Biochemist: An arginine stands beside a cluster of glutamates on the strands of our target, a DUF2796 domain-containing protein from Betaproteobacteria. Facing it is a 67-residue helical minibinder.

The target is: MKQRTVALAMLLSASTAFAQHLPHEHGVAELRVAIAGNTLQIEFESPLDNLVGFEHAPRSDAERMALAQAEVILKGVERIVTLPAKAACAVLRTELEQPFAESSAGNDSGHAEMSVVHTLQCATPSALTGLEVRLFEQFPRIREIRAERASPRGQVAAKLTPKQRMLSL

The starting binder is: MTDEELDAAIEIVEAGIRYLYGRHHNPKGISWAERKADRLLRFLLLILFSALLEERKERRARKARQQ

Here is the predicted structure of the unmutated complex.
């Protein structure tokens, strides 16, 4: 009873503090990867500037096209990461959020962000030994990705760069 | 922790993850900041779920070797 209460309380506390201290930094994006059973979740989040070169509602056809292109890229898990083929992963769900959708509150001092969450089912999760990000080639404005990985082997934080694109899983 | 407590913890965490997925599919009245907090909480719950599933797997393997 005490262990369950303390673990839940600590988890809730960490989540609250983490959400309150997320800095908005140009050239830096975040990647969070979790493996639980046969489920792989990949979450990518970035300031909009990194993806399209502006952080306002699009006002020209060129800006609307750039935003649409970023959305297409982010919606394709294979466009943003390369997974081991032996893991036999298939996408179950893709959840894209961007700051100028009708349901978005997009009113936070012009620091707009996009995020995507891919949820995959993998037939052979033991084959998930590593992941290569393709985000630097897709979005050249990104200089660094702060990655967090959680798997049966534990938790790791890593910095990814154009020269170090591999995340150990 | 007992095996019963481990199974209960797995059930509670899985229910929490399922609840957060349900909130995401019905986001009406949930702000961007709240959705971001939910995504981070879901990530933390998946970390815990993975650890609990691995512990149960290890306990079952140990019992199989003792037989």
């Amino acid at each position: 009873m005490k262990q369950r209460t303390v673990a839940l309380a600590m988890l809730l506390s960490a989540s609250t503090a983490f959400a309150q201290h997320l800095p908005h930094e140009h050239g830096v994006a975040e990647l969070r990867v979790a493996i639980a059973g046969n489920t792989l979740q990949i979450e990518f989040e970035s300031p909009l500037d990194n993806l399209v070169g502006f952080e306002h509602a699009p006002r020209s056809d060129a800006e609307r096209m750039a935003l649409a292109q970023a959305e297409v890229i982010l919606k394709g898990v294979e466009r943003i990461v390369t997974l081991p083929a032996k893991a036999a992963c298939a996408v179950l769900r893709t959840e894209l959020e961007q700051p100028f959708a009708e349901s978005s509150a997009g009113n936070d001092s012009g620091h707009a962000e996009m995020s995507v969450v891919h949820t995959l089912q993998c037939a052979t999760p033991s084959a998930l030994t590593g992941l290569e990000v393709r985000l630097f080639e897709q979005f050249p404005r990104i200089r660094e990705i702060r990655a967090e990985r959680a798997s049966p082997r534990g938790q790791v934080a890593a910095k990814l760069t154009p020269k170090q694109r591999m995340l150990s899983l | 922790m007992t095996d019963e407590e481990l199974d209960a913890a797995i059930e509670i965490v899985e229910a929490g993850i399922r609840y957060l997925y349900g909130r995401h599919h019905n986001p009406k009245g949930i702000s961007w900041a709240e959705r971001k907090a939910d995504r981070l909480l879901r990530f933390l719950l998946l970390i815990l779920f993975s650890a609990l599933l691995e512990e149960r797997k290890e306990r079952r393997a140990r019992k199989a070797r003792q037989q």

Structural biologist: Every structure and outcome here is computed, so treat each as a plausible estimate rather than a measurement. We compare each design with the best so far, the working design.

Biochemist: The binder's R42, on helix 2, hydrogen-bonds to target Q41 and forms a salt bridge with E95. Does R42H bring stronger binding?

Structural biologist: No, predicted binding weakens. No reliable pose emerges, but histidine, shorter and mostly neutral, probably cannot serve both partners.

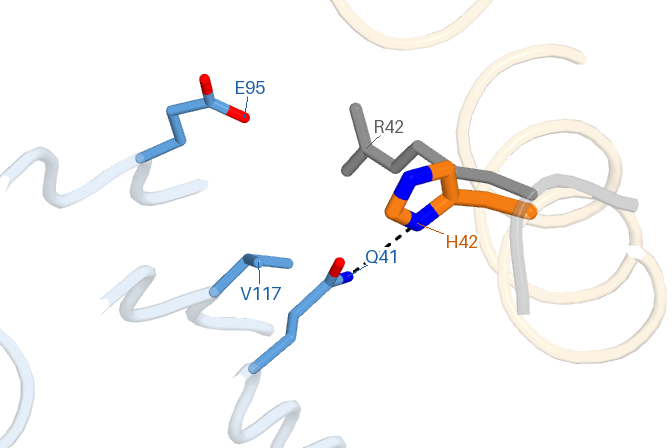
R42H near target Q41 and E95, with the old side chain gray, the new one orange and target residues blue. Only one of the repeated predictions is pictured each time, with dashes for its possible hydrogen bonds; only those that persist from model to model count as bonds in the text.

Biochemist: On the same helix, R35 lies against target E97 in a salt bridge. Has binding improved with R35K?

Structural biologist: No, it declines in the prediction, and the binder's placement is uncertain. Lysine keeps the charge, so arginine's reach or broad tip may matter.

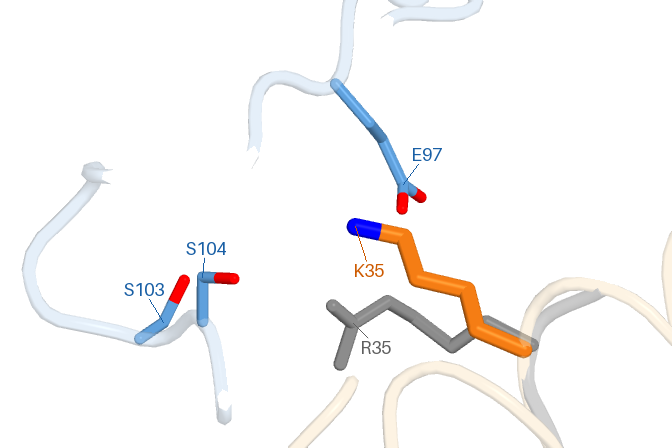
R35K, laid onto the earlier pose, near target E97, S103 and S104.

Biochemist: In helix 2, A37 has no steady partner, F43 covers target R32, V33 and A34, and E54 meets P152. Assume A37L/F43M/E54Y. Is binding predicted to drop?

Structural biologist: Yes, it is, with no trustworthy pose. Losing the aromatic ring could be costly, but the three replacements cannot be separated.

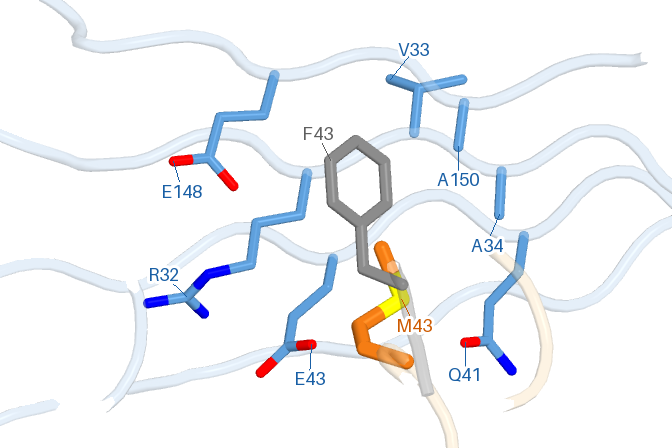
F43M near target R32, V33 and A34.

Biochemist: Binder L40 rests on target F18 and R32, S50 hydrogen-bonds to the I35 backbone and touches A36, and L53 grazes A36 and G37. Does L40Y/S50K/L53Y strengthen binding?

Structural biologist: No, modelled binding weakens, and the contacts are unresolved. Larger side chains may crowd the site, or serine's hydrogen bond may be missed.

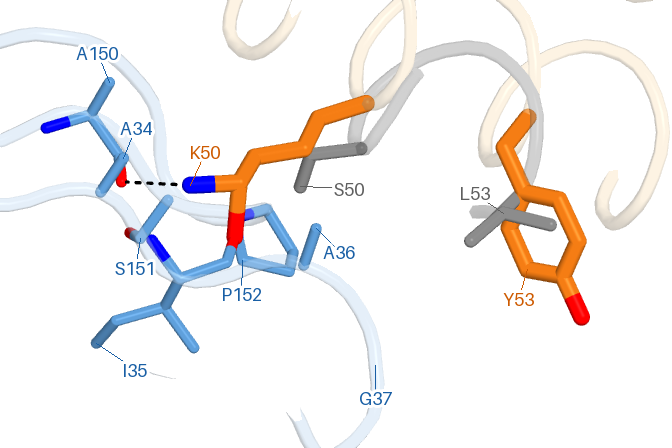
S50K and L53Y near target I35, A36 and G37.

Biochemist: Is L40I alone an improvement, at that contact with target F18 and R32?

Structural biologist: No, predicted binding is on a par. Isoleucine makes no lasting contact, suggesting that leucine's packing contributes little. We keep the starting design.

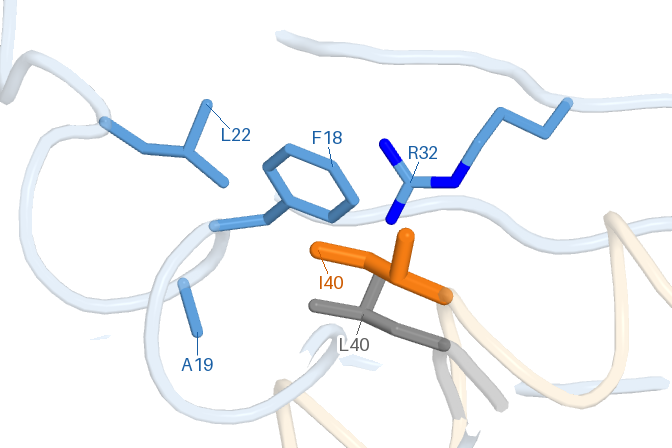
L40I near target F18 and R32.

Biochemist: H24, on binder helix 1, leans on target E95 and E97. With H24A, is binding predicted to drop?

Structural biologist: No, it is predicted to rise greatly, and this becomes the working design. Alanine only brushes E95. Perhaps histidine crowds the glutamates that pair with the binder's R35 and R42, so touching the target need not mean helping.

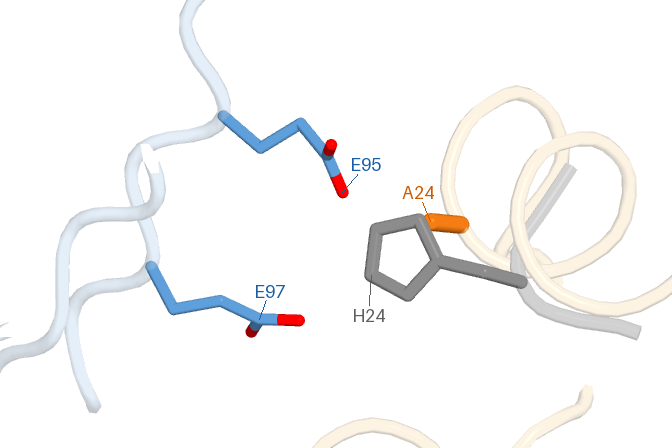
H24A near target E95 and E97.

Biochemist: F49, on helix 2, now just grazes target A36. Does F49L give stronger binding?

Structural biologist: Yes, stronger binding is predicted, and F49L joins the working design. Leucine settles against A36, probably fitting that small nonpolar side chain better than a rigid ring does.

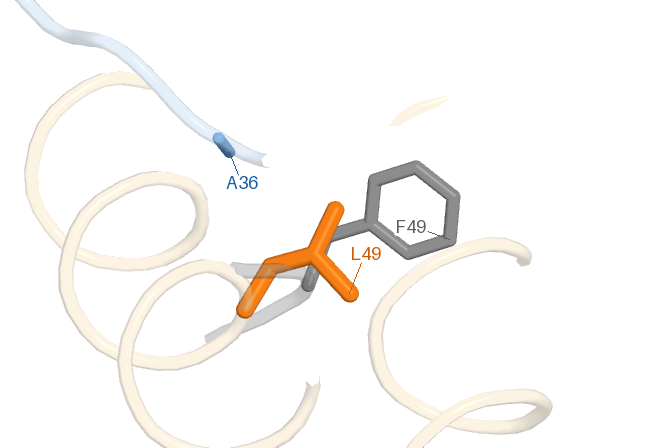
F49L near target A36.

Biochemist: Binder L44 has only slight contact with target S15. Does L44R improve on the working design?

Structural biologist: No, computed binding is comparable, so leucine stays. Arginine skims target E148 and Q155 without a salt bridge. Binder Y21 and W32 gain contacts with target E95 and E97 respectively, to no evident benefit.

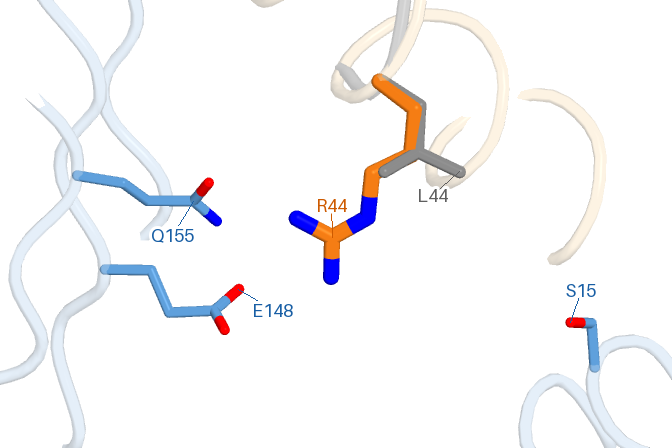
L44R near target S15, E148 and Q155.

Biochemist: Binder R39 lies against target E43 and forms salt bridges with E43, E45 and E97. Suppose we introduce R39E. Should binding fall?

Structural biologist: Yes, it is predicted to fall sharply. There is no dependable pose, but a negative charge among those glutamates would likely turn attraction into repulsion.

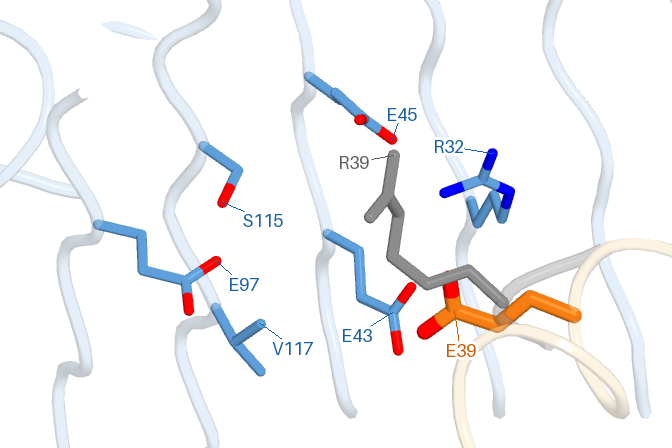
R39E near target E43, E45 and E97.

Biochemist: I30, in a binder loop, has no steady target contact. Does I30F tighten binding?

Structural biologist: No, predicted binding matches the working design. Phenylalanine finds no partner either. Elsewhere, binder W32 meets target E97 and R39 hydrogen-bonds to target S115, but we keep isoleucine.

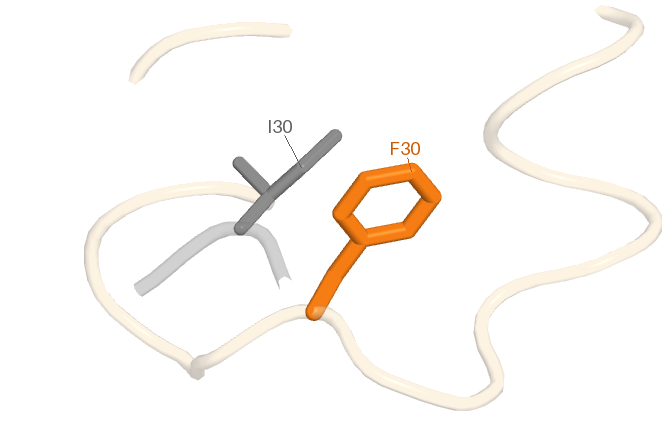
I30F, with no target residue near enough to draw.

Biochemist: L41, on helix 2, also lacks a regular partner. Is binding better with L41F?

Structural biologist: No, it is modelled as about equal. The ring reaches L12 on a target helix, a contact that apparently adds little, so leucine remains.

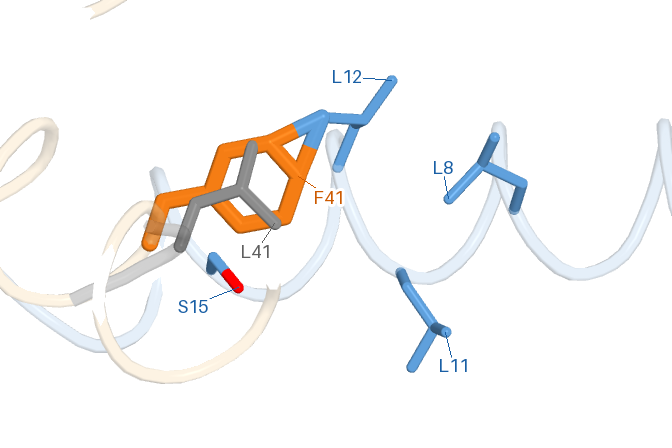
L41F near target L8, L11 and L12.

Biochemist: Binder L40 rests on target R32, L44 grazes S15, and I47 sits against A150. Assume L40H/L44R/I47A. Is a drop predicted?

Structural biologist: No, a rise is, and all three carry forward. H40 stays against target R32 and hydrogen-bonds to it and E45, R44 forms a salt bridge with E148, and A47 skims A150 and Q155. Binder R39 trades its E97 bridge and E43 packing for target S115 and V117. Polar side chains plausibly suit this charged patch, but no single replacement earns the credit, and L44R alone makes no clear difference.

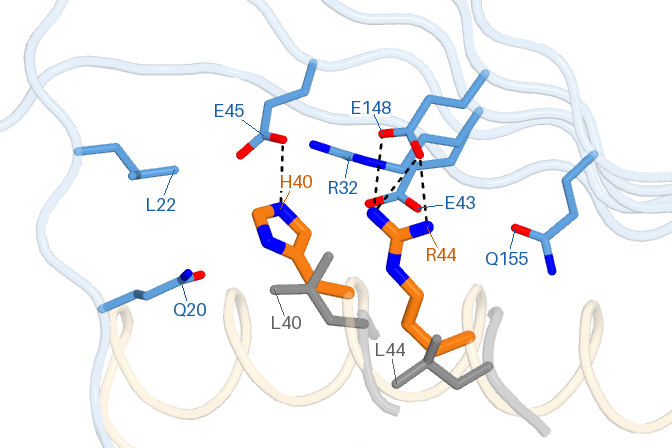
L40H and L44R near target R32, E45 and E148.

Biochemist: Binder R35 pairs with target E97, R39 bridges E43 and E45, and L46 covers A34 and Q41. Does R35K/R39L/L46S bring stronger binding?

Structural biologist: No, predicted binding is far weaker. K35 keeps its bridge, but L39 merely rests on target E43, and S46 hardly reaches A34, A36 and Q41. Binder R42 also loses its hydrogen bond to Q41. Lost charge pairing and thinner packing probably both contribute.

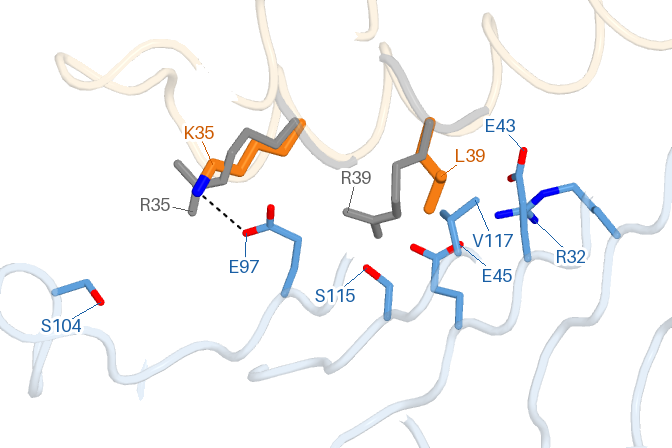
R39L and R35K near target E43, E45 and E97.

Biochemist: E5, on helix 1, touches target M1. On helix 2, W32 lies against target E97 and E113 with a backbone hydrogen bond to D108, and L41 brushes L12. Does E5M/W32R/L41V improve binding?

Structural biologist: No, it is on a par in the prediction, and none is kept. M5 and V41 make no steady contact. The new arginine bridges to target E102, touches P99 and hydrogen-bonds to the Q98 backbone, while binder H40 loses its E45 bond and its packing on target R32. Gains and losses may cancel.

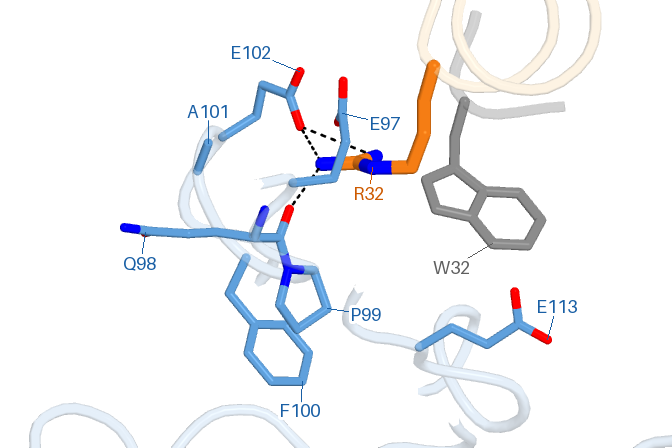
Binder W32R near target E97, Q98, P99 and E102.

Biochemist: The binder's own M1, at its unstructured tip, has no stable target contact. Would M1Y lower predicted binding?

Structural biologist: No, it is predicted to stay level. Tyrosine is equally unengaged, which probably explains it, and methionine stays.

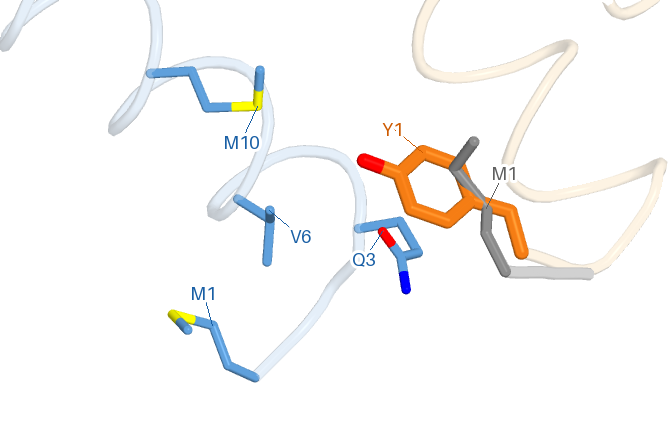
Binder M1Y near target M1, Q3 and V6.

Biochemist: Binder K36 forms salt bridges with target E45 and E113. Does K36R bind more strongly?

Structural biologist: No, expected binding matches the working design, so lysine stays. Arginine bridges only to E45, suggesting that a positive charge here matters more than its exact pairing.

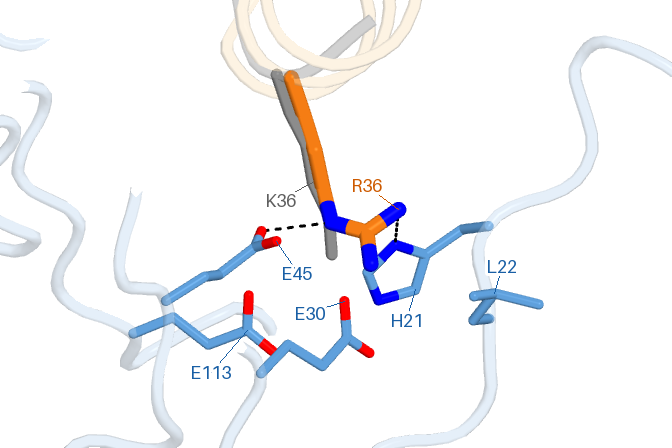
K36R near target E45 and E113.

Biochemist: Late in helix 2, L53 now sits against target A36. Is binding improved by L53I?

Structural biologist: No, computed binding is similar, and we retain leucine. The pose shifts, leaving isoleucine in light contact with A36 and G37. This edge seems to tolerate a modest change of shape.

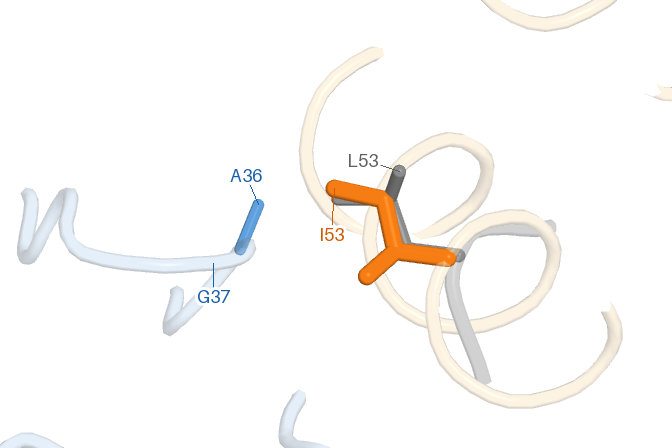
L53I near target A36 and G37.

Biochemist: Take K36E/L41A/L46V, where binder K36 pairs with target E45 and E113, L41 grazes L12, and L46 covers A34 and Q41. Is binding expected to drop?

Structural biologist: Yes, a large drop is predicted. E36 puts negative charge beside target E45 and E113, A41 has no steady partner, and V46 keeps only A34. Binder R42 again loses its Q41 bond. Repulsion is the likeliest cause, though it is not isolated.

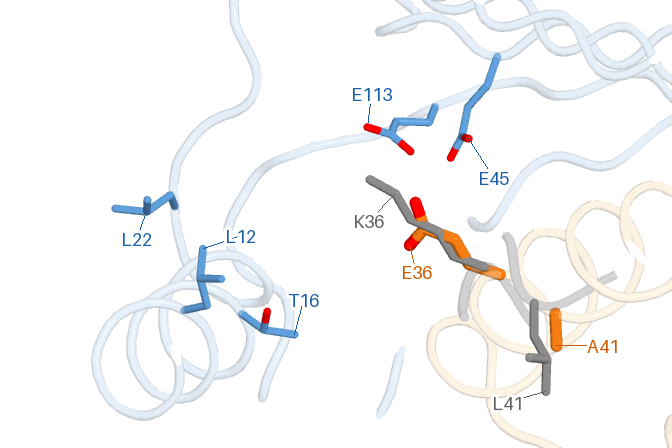
K36E and L41A near target L12, E45 and E113.

Biochemist: Binder E5 touches target M1, A24 brushes E95, and R42 holds Q41 and E95. Does E5D/A24L/R42E strengthen binding?

Structural biologist: No, predicted binding weakens. D5 and L24 lack steady contacts, and E42 only grazes target Q41. The binder shifts, its R39 leaving target E43, E45 and S115 for E95. The charge reversal may drive this, but the other replacements could share the blame.

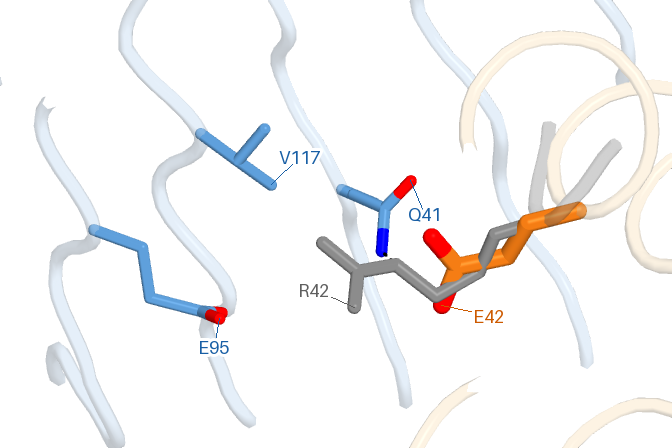
R42E near target Q41, E95 and V117.

Biochemist: Which design comes out best overall?

Structural biologist: The one carrying H24A/L40H/L44R/I47A/F49L. It is predicted to bind far better than the start, with a confidently modelled interface.

Its sequence is: MTDEELDAAIEIVEAGIRYLYGRAHNPKGISWAERKADRHLRFRLLALLSALLEERKERRARKARQQ

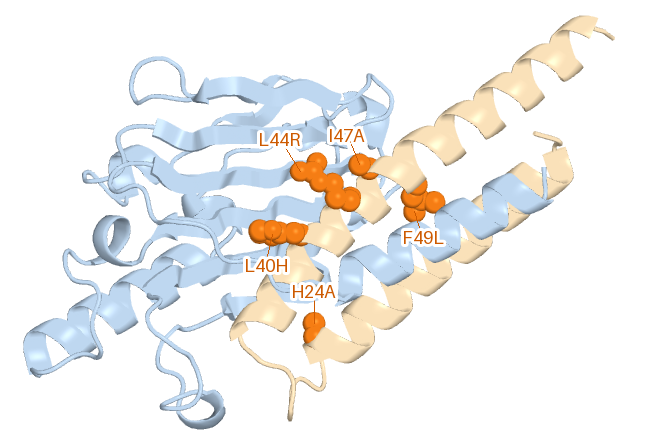
The final complex, with the target pale blue, the binder pale orange and side chains that differ from the start as orange spheres.

Biochemist: So what does this target want from a binder?

Structural biologist: The predictions favor a helix that presents positive charge to the target's acidic strands: R35 to E97, K36 or an arginine to E45, R39 to E43 and E45, and R42 to E95 and Q41. Beside these, they favor nonpolar packing, with binder F43 and L46 around target A34, and L49 and L53 on A36, while the small S50 hydrogen-bonds to the target backbone. Binder position 24 does much better with alanine than histidine, and H40, R44 and A47 are favored as a set.

They argue against acidic residues at binder positions 36, 39 and 42, most directly at 39, and against shortening the arginines at 35 and 42. Shrinking L46 looks risky, though it appears only alongside other replacements. Aromatic rings at binder positions 1, 30 and 41 bring no predicted gain.